# Antibody variants against a bacterial SCP2 domain

The binder, an antibody Fv, covers a surface of a bacterial SCP2 domain-containing protein made up of a helix near the N terminus, the loop that follows it, and a neighbouring stretch of strand and loop rich in glutamate. All structures and binding effects described here are computed, and none has been measured.

Target sequence: MDVKKIFEIMPSRYNGGAASKPTVYYFSVGDNKYTVKLGETCEVENGKTVDNANVILKTTDKIFLNMVLHGKLPGPIDIARGKIKTNDPGALQKLREWFDFSQ

Starting antibody: VH: QVQLVQSGAEVKKPGASVKVSCKAFGYIFTNYLIHWVRQAPGQGLEWVGWINGNNGKTKYAQKFQGRVTMTRDTSISTAYMELSRLRSDDTAVYYCARGKTAYSSLVLGVWGQGTMVTVSS VL: DIQMTQSPSSVSASVGDRVTIACRASQDIDNKLNWYQQRPGKAPQLLIYAANNLESGVPSRFSGSGSGTDFTLTINSLQPEDFATYYCQQYYSSPLTFGGGTKLEIK

A model of the two together, with the target as the first chain:
């Protein structure tokens, strides 16, 4: 399963209503850029569609897939090397809590 | 190739229940939400709710809460809507609809042909 | 609930005319508005999504504009097949709500 596929199935794998208030993510994962709007549903848009996303996550395909498929948060070395950048580190745990990509 | 095929017309008496089916073709059923929308004769469109094809989670419009039950059977790629305690103002065409893409679950890009439900004494 | 008000409720026009249909939301919905066409006896069909994006296969004579509370659907150079009812729909918040429809009749 690759990054594009993860974003394609993201709405169906969202634990609906998990975000108690509307929350906008901007993801930059390798060459893939998506804006994701979470609330009662999950809506995915290609590219950067807002200027003021609540959460910004920039990372590699490998780190992203490890987080969403295997629950493996990036380690201190990956962070120190700049392989993951975010304005909200707590948002990484929310990806695991709000989504179920098993299956 | 993507298609939603609904069950045939139903005639019911007040107080009965109706269950409408919506069979999906040409896509991975579990990747999408299925919406239900109704239209009374000569009237506009009214959203009833959605069901998540993957996990079966639902959201209903408040007007239907307590009378509507949406289910799905992933083995046959079919969604269902059951409406109970029918009354004459439930007479409508009931449509199922899928999001335009898996991304755009609230943009209703694919529609079933509709199922006429007539409630009369 | 977000109320969607369409105007006019019906319009009569000739082939080749430019027709504009208005949709107003009871609160700011950003660009979270879709337009649908429904021909008599048929299911609705998506024309425009996110206020101004033309659905694949829809003729370029259709266009959408607006944001916030005020939106328009424009049909340039009306064709006989455009005889239908048009609905706007917001998807900013649950429940999804539709406008009351605009019936377009050919003179």
């Amino acid at each position: 399963m690759d990054v594009k596929k993860i974003f394609e199935i993201m709405p169906s794998r969202y634990n609906g209503g998990a975000a108690s208030k509307p929350t906008v993510y901007y993801f930059s994962v390798g060459d893939n850029k998506y804006t994701v709007k979470l609330g009662e549903t999950c809506e995915v848009e290609n590219g950067k569609t807002v200027d003021n996303a609540n959460v910004i996550l920039k990372t590699t395909d490998k780190i992203f897939l490890n987080m969403v498929l295997h629950g493996k948060l990036p380690g201190p070395i990956d962070i120190a090397r700049g392989k993951i950048k975010t304005n909200d580190p707590g948002a990484l745990q929310k990806l695991r809590e709000w989504f179920d990509f098993s299956q | 190739q993507v298609q939603l095929v609904q069950s045939g017309a139903e005639v019911k008496k007040p107080g009965a229940s109706v269950k409408v089916s919506c069979k999906a073709f040409g896509y991975i059923f579990t990747n999408y939400l299925i919406h239900w929308v109704r239209q009374a004769p000569g009237q506009g469109l009214e959203w009833v709710g959605w069901i998540n094809g993957n996990n079966g989670k639902t959201k209903y419009a408040q007007k239907f809460q307590g009378r509507v039950t949406m289910t799905r059977d992933t083995s046959i790629s079919t969604a269902y809507m059951e409406l109970s305690r029918l009354r004459s103002d439930d007479t409508a065409v009931y449509y199922c609809a899928r999001g335009k893409t898996a991304y755009s679950s609230l943009v209703l890009g694919v529609w079933g042909q509709g199922t006429m439900v007539t409630v009369s004494s | 609930d977000i109320q969607m008000t369409q105007s006019p409720s019906s319009v009569s026009a000739s082939v080749g005319d430019r027709v504009t249909i208005a949709c107003r939301a009871s609160q700011d919905i950003d660009n979270k508005l879709n337009w649908y066409q429904q021909r008599p006896g048929k299911a609705p069909q998506l024309l425009i999504y996110a206020a101004n994006n033309l659905e694949s296969g829809v003729p370029s004579r259709f266009s959408g504009s607006g944001s916030g509370t005020d939106f328009t659907l424009t049909i340039n150079s009306l064709q006989p097949e455009d005889f239908a009812t048009y609905y706007c729909q917001q998807y900013y918040s649950s429940p999804l709500t539709f406008g009351g429809g605009t019936k377009l009749e050919i003179k």

Residues are numbered sequentially along each chain. In the starting model, heavy-chain CDR-H3 lies against target Phe7, Glu8, Glu43 and Val44, while CDR-H1 and CDR-H2 meet the helix at Ser12 and Arg13. The light chain reaches target Glu40 and Glu45. Each trial modifies the reference, meaning the best design so far, and is compared with it.

## 1. Heavy-chain S105N

Against the reference, heavy-chain S105N likely loses on binding by a wide margin. Ser105, in CDR-H3, hydrogen-bonds to target Glu43 through both backbone and side chain. The variant cannot be placed reliably on the target, so a poor fit of the longer amide is only an inference.

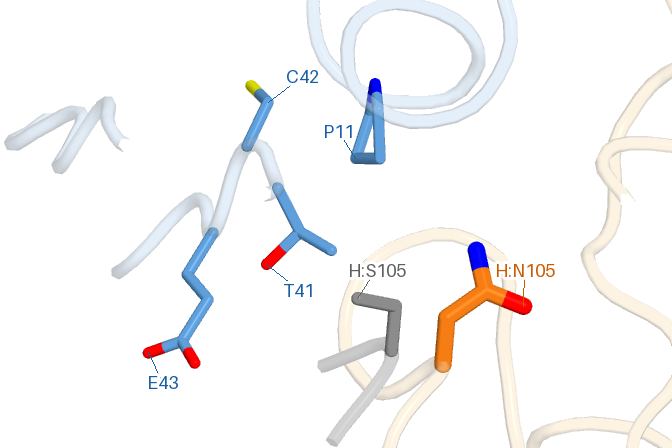
Heavy-chain S105N, with the old side chain gray, the new one orange, and target Pro11, Thr41, Cys42 and Glu43 blue. The close-ups each come from a single predicted structure, whose polar contacts are dashed; some don't hold up in repeat predictions, and the text doesn't count them.

## 2. Heavy-chain N54H and S104G

Evaluated together, heavy-chain N54H and S104G badly hurt predicted binding. In the reference, Asn54 of CDR-H2 rests against target Ser12 and Arg13, and Ser104 of CDR-H3 grazes target Glu43. No dependable model of the new complex emerges. Glycine may loosen the loop, but this trial cannot separate the two changes.

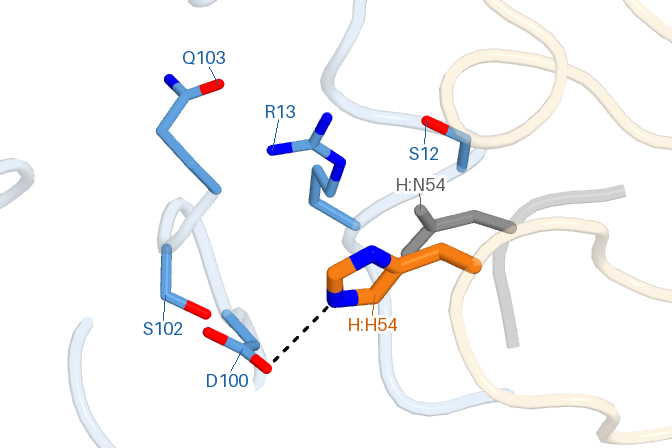
Heavy-chain N54H with target Ser12, Arg13 and Asp100.

## 3. Heavy-chain L106E

The modelled interaction of the heavy-chain L106E variant is much weaker than that of the reference. Leu106 lies against target Glu43. The variant's position is uncertain, but a carboxylate here would plausibly replace that packing with repulsion between two acids.

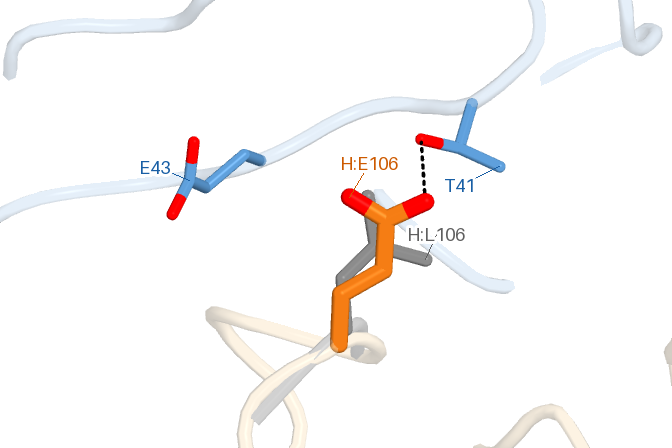
Heavy-chain L106E with target Thr41 and Glu43.

## 4. Light-chain K32D

Light-chain K32D likely falls far behind the reference on binding. Lys32, in CDR-L1, forms a salt bridge with target Glu45 while sitting near the like charge of target Lys37. The variant has no trustworthy pose, but the result suggests that complementing Glu45 matters more than relieving repulsion from Lys37. The starting design remains the reference.

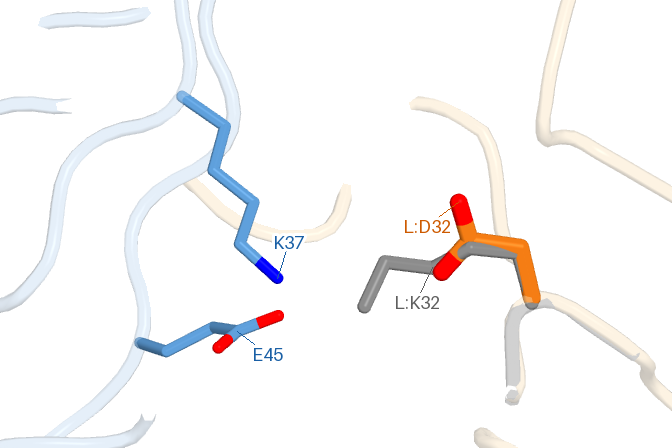
Light-chain K32D, laid onto the earlier design's pose, with target Lys37 and Glu45.

## 5. Heavy-chain N54F

On evaluation, heavy-chain N54F greatly helps predicted binding, and the variant becomes the reference. Asn54 contacts target Ser12 and Arg13, whereas Phe54 lies against Arg13 and Asp100. A flat ring probably offers the arginine a better packing surface than a small amide does. The gain comes despite the loss of a hydrogen bond from the heavy-chain Thr30 backbone to target Arg13.

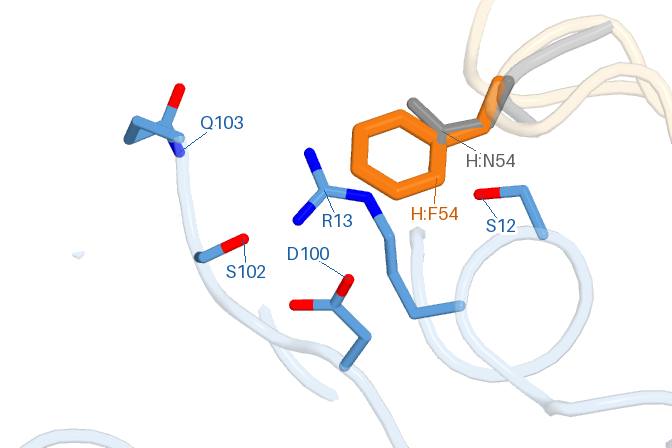
Heavy-chain N54F with target Ser12, Arg13 and Asp100.

## 6. Heavy-chain L33F

The heavy-chain L33F variant keeps roughly the predicted strength of the reference and is not carried forward. This CDR-H1 position trades a marginal contact with target Thr41 for equally faint ones with Pro11 and Ser12. Heavy-chain Lys59 gains packing against target Glu40, but heavy-chain Thr30 and Leu106 lose their contacts with target Ser12 and Glu43, respectively.

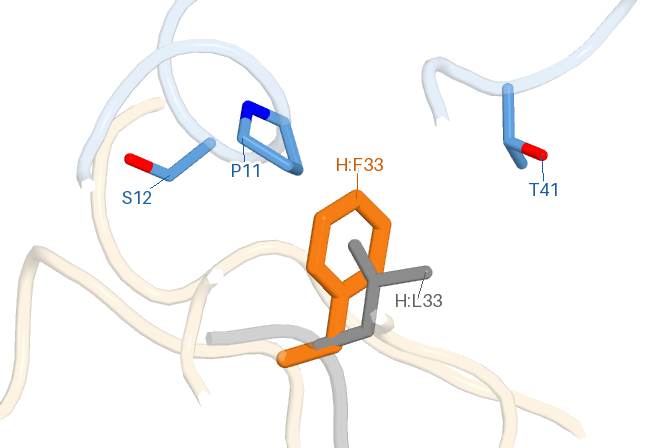
Heavy-chain L33F with target Pro11, Ser12 and Thr41.

## 7. Heavy-chain Y103R and S105T

Against the reference, heavy-chain Y103R with S105T likely wins on binding, and both changes are kept. Arg103 retains the tyrosine's packing against target Glu8 and Val44 and its backbone hydrogen bond to the Val44 backbone. It gives up target Phe7 but adds a salt bridge to Glu8 and a hydrogen bond to Asn46.

Heavy-chain Thr105 preserves both of the serine's hydrogen bonds and adds packing against target Pro11 and Glu43, presumably helped by its extra methyl group. Heavy-chain Lys59 also settles against target Glu40. Either change, or both, could account for the gain.

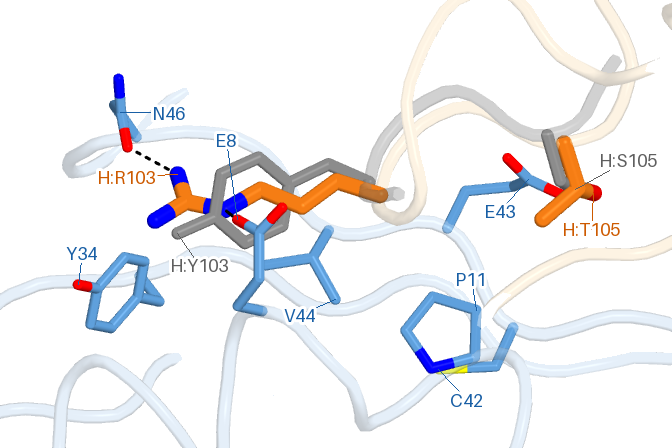
Heavy-chain Y103R and S105T with target Glu8, Pro11, Glu43, Val44 and Asn46.

## 8. Heavy-chain F54W

Heavy-chain F54W neither helps nor hurts computed binding appreciably, so Phe54 stays. In the reference, the phenyl ring touches target Ser12, Arg13 and Asp100. Tryptophan keeps the first two, and heavy-chain Thr30 loses its backbone bond to target Ser12. The larger ring appears to offer no advantage.

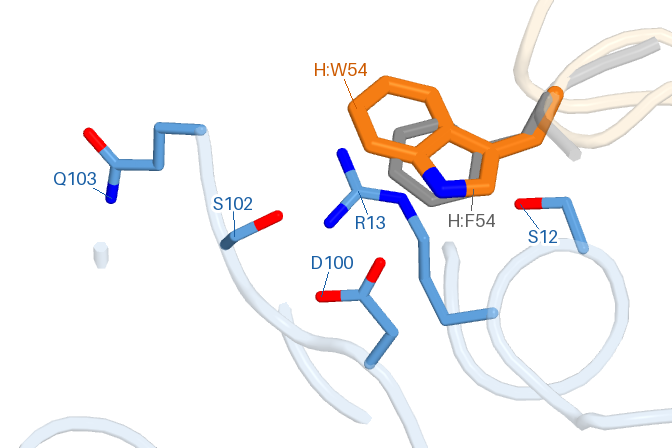
Heavy-chain F54W with target Ser12, Arg13 and Asp100.

## 9. Heavy-chain N52P

The heavy-chain N52P variant loses much predicted strength against the reference. Asn52, in CDR-H2, sits against target Ser12 and hydrogen-bonds to its backbone. Proline has no polar side chain, may distort the loop, and makes no lasting contact. New contacts to target Glu40 from heavy-chain Trp50 and light-chain Ser94 do not compensate.

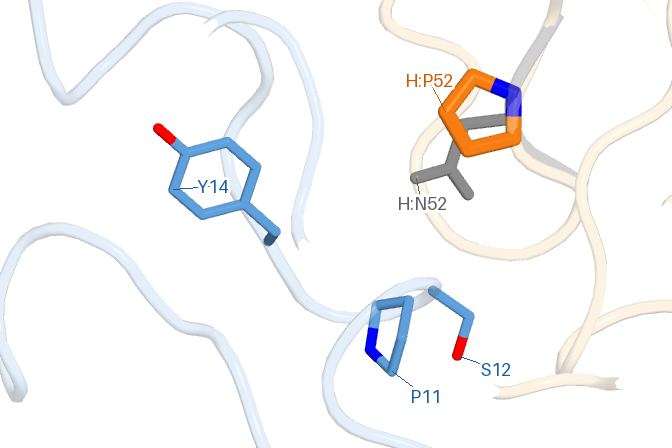
Heavy-chain N52P with target Pro11, Ser12 and Tyr14.

## 10. Heavy-chain T105N and L106H

Heavy-chain T105N with L106H likely loses heavily to the reference on binding. The hydrogen bonds and packing that these positions supply to target Glu43 disappear: Asn105 only brushes target Pro11, and His106 finds no stable partner. Heavy-chain Thr30, Trp50 and Asn52 also lose contacts, although Asn31 and Arg103 each gain a hydrogen bond. The result agrees with trials 1 and 3 without showing which change costs more.

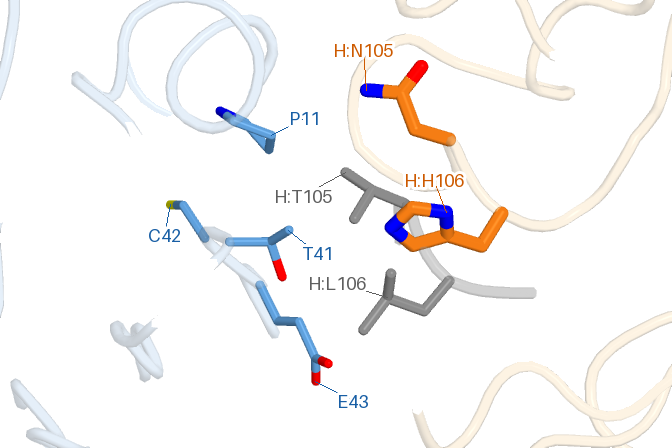
Heavy-chain T105N and L106H with target Pro11, Thr41 and Glu43.

## 11. Heavy-chain R103I

When evaluated, heavy-chain R103I sharply reduces predicted binding. Isoleucine packs against target Glu8, Pro11 and Val44, but lacks the arginine's Glu8 salt bridge, Asn46 hydrogen bond and backbone pairing with Val44. Heavy-chain Thr105 also loses its backbone bond and packing to target Glu43, while heavy-chain Lys57 gains a bond to target Gly16. The β-branched side chain may push CDR-H3 off the target strand.

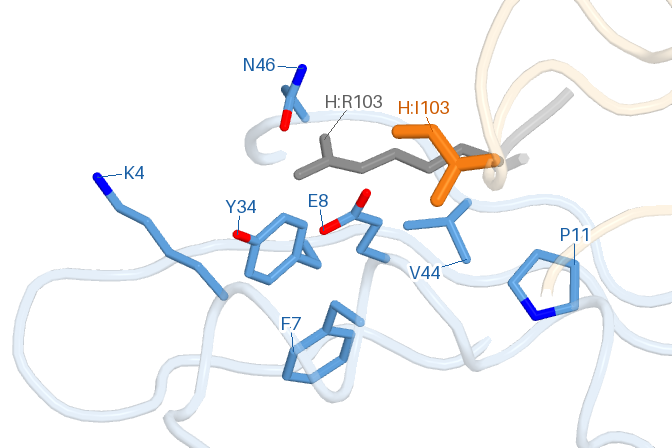
Heavy-chain R103I with target Glu8, Pro11, Val44 and Asn46.

## 12. Heavy-chain R103F

The interaction of the heavy-chain R103F variant is expected to be about as strong as that of the reference, which keeps Arg103. Phenylalanine forgoes the salt bridge and the bond to target Asn46, but packs against Phe7, Glu8, Tyr34 and Val44. Unlike isoleucine, it preserves the backbone pairing with Val44. Aromatic packing can apparently replace the polar contacts when that pairing survives.

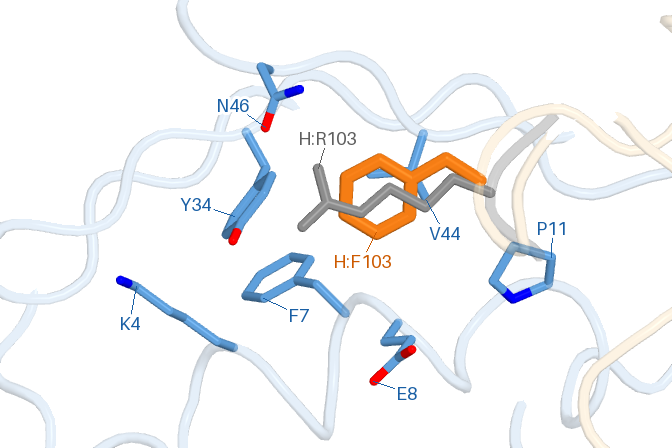
Heavy-chain R103F with target Phe7, Glu8, Tyr34 and Val44.

## 13. Heavy-chain Y32R and L33W

Against the reference, heavy-chain Y32R with L33W likely binds far more weakly. Tyr32 and Leu33 only skim target Ser12 and Thr41, respectively, and the variant yields no reliable complex. These contacts do not explain so large a loss.

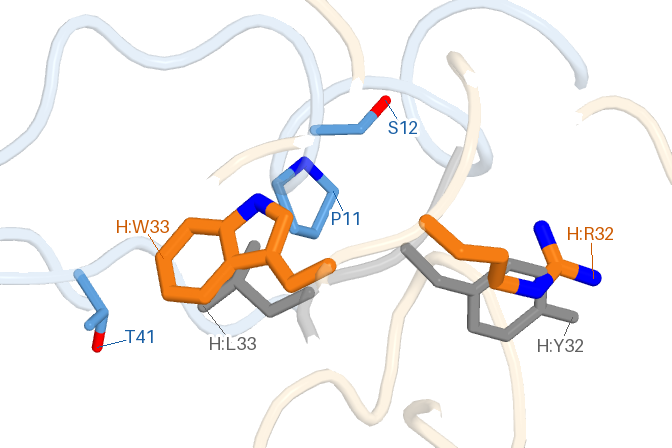
Heavy-chain Y32R and L33W with target Pro11, Ser12 and Thr41.

## 14. Heavy-chain F54H

Heavy-chain F54H leaves predicted binding about level and is not adopted. Histidine keeps the packing against target Ser12 and Arg13 but not Asp100. Heavy-chain Thr30 and Asn31 gain hydrogen bonds to target Arg13, and heavy-chain Lys57 gains one to the target Gly16 backbone. This tolerance points toward S104G as the liability in trial 2, though the backgrounds differ.

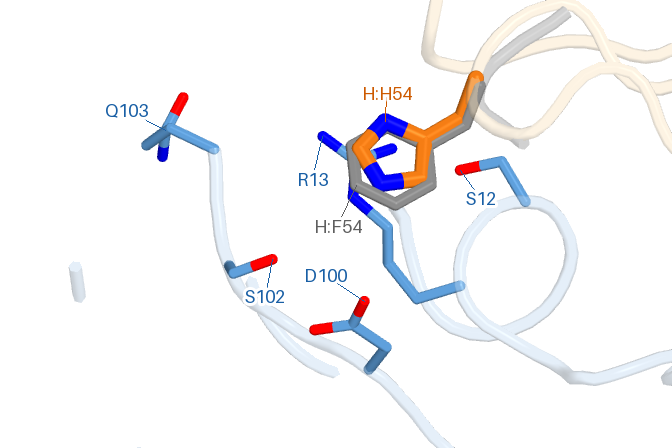
Heavy-chain F54H with target Ser12, Arg13 and Asp100.

## 15. Heavy-chain K57R

The heavy-chain K57R variant gains predicted strength over the reference and replaces it. Lys57, in CDR-H2, only rests against target Asn15. Arginine keeps that contact and hydrogen-bonds to the backbones of target Asn15 and Glu40, probably because its broad guanidinium group can span the two loops. The gain holds even though heavy-chain Arg103 loses its salt bridge to target Glu8.

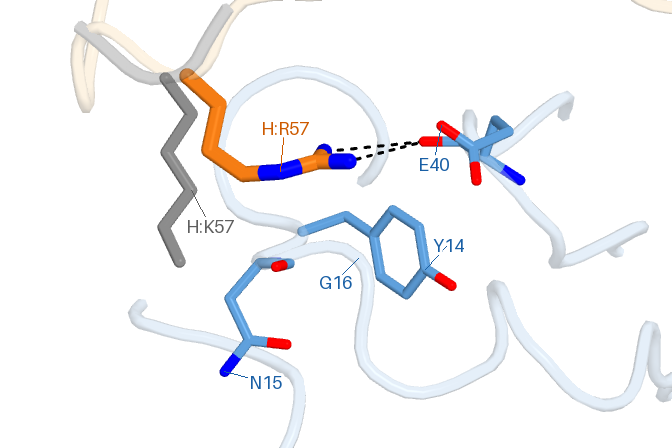
Heavy-chain K57R with target Tyr14, Asn15, Gly16 and Glu40.

## The resulting design and what the predictions favor

The best design carries heavy-chain N54F, K57R, Y103R and S105T. Its predicted binding is far better than that of the start, and its interface is modelled with confidence.

Final antibody: VH: QVQLVQSGAEVKKPGASVKVSCKAFGYIFTNYLIHWVRQAPGQGLEWVGWINGFNGRTKYAQKFQGRVTMTRDTSISTAYMELSRLRSDDTAVYYCARGKTARSTLVLGVWGQGTMVTVSS VL: DIQMTQSPSSVSASVGDRVTIACRASQDIDNKLNWYQQRPGKAPQLLIYAANNLESGVPSRFSGSGSGTDFTLTINSLQPEDFATYYCQQYYSSPLTFGGGTKLEIK

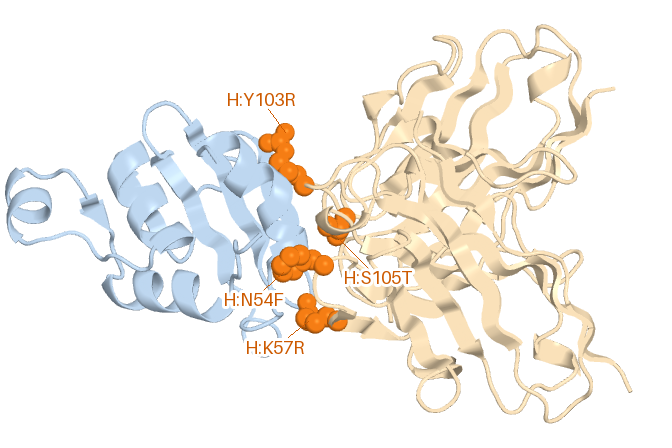
The final complex, with the target pale blue, the binder pale orange, and side chains that differ from the start as orange spheres.

Along the target strand, the predictions favor a heavy-chain CDR-H3 that keeps its backbone bonds to target Glu43 and Val44. Heavy-chain position 103 suits arginine or an aromatic residue, but not isoleucine. Position 105 suits a small hydroxyl side chain, threonine or serine, rather than asparagine, and position 106 does much better with leucine than with glutamate.

At the helix and adjoining loops, they favor asparagine over proline at heavy-chain position 52, where it bonds to the target Ser12 backbone. Heavy-chain position 54 calls for a ring against target Arg13, with phenylalanine, tryptophan and histidine about equal, and position 57 for an arginine that reaches the target backbone at Asn15 and Glu40. Light-chain Lys32 supplies a positive charge for target Glu45.

The predictions argue against placing acids beside target Glu43 or Glu45, and against the heavy-chain pairs N54H with S104G, T105N with L106H, and Y32R with L33W. Overall, they favor added packing and hydrogen bonding that leave the CDR-H3 hold on the strand intact.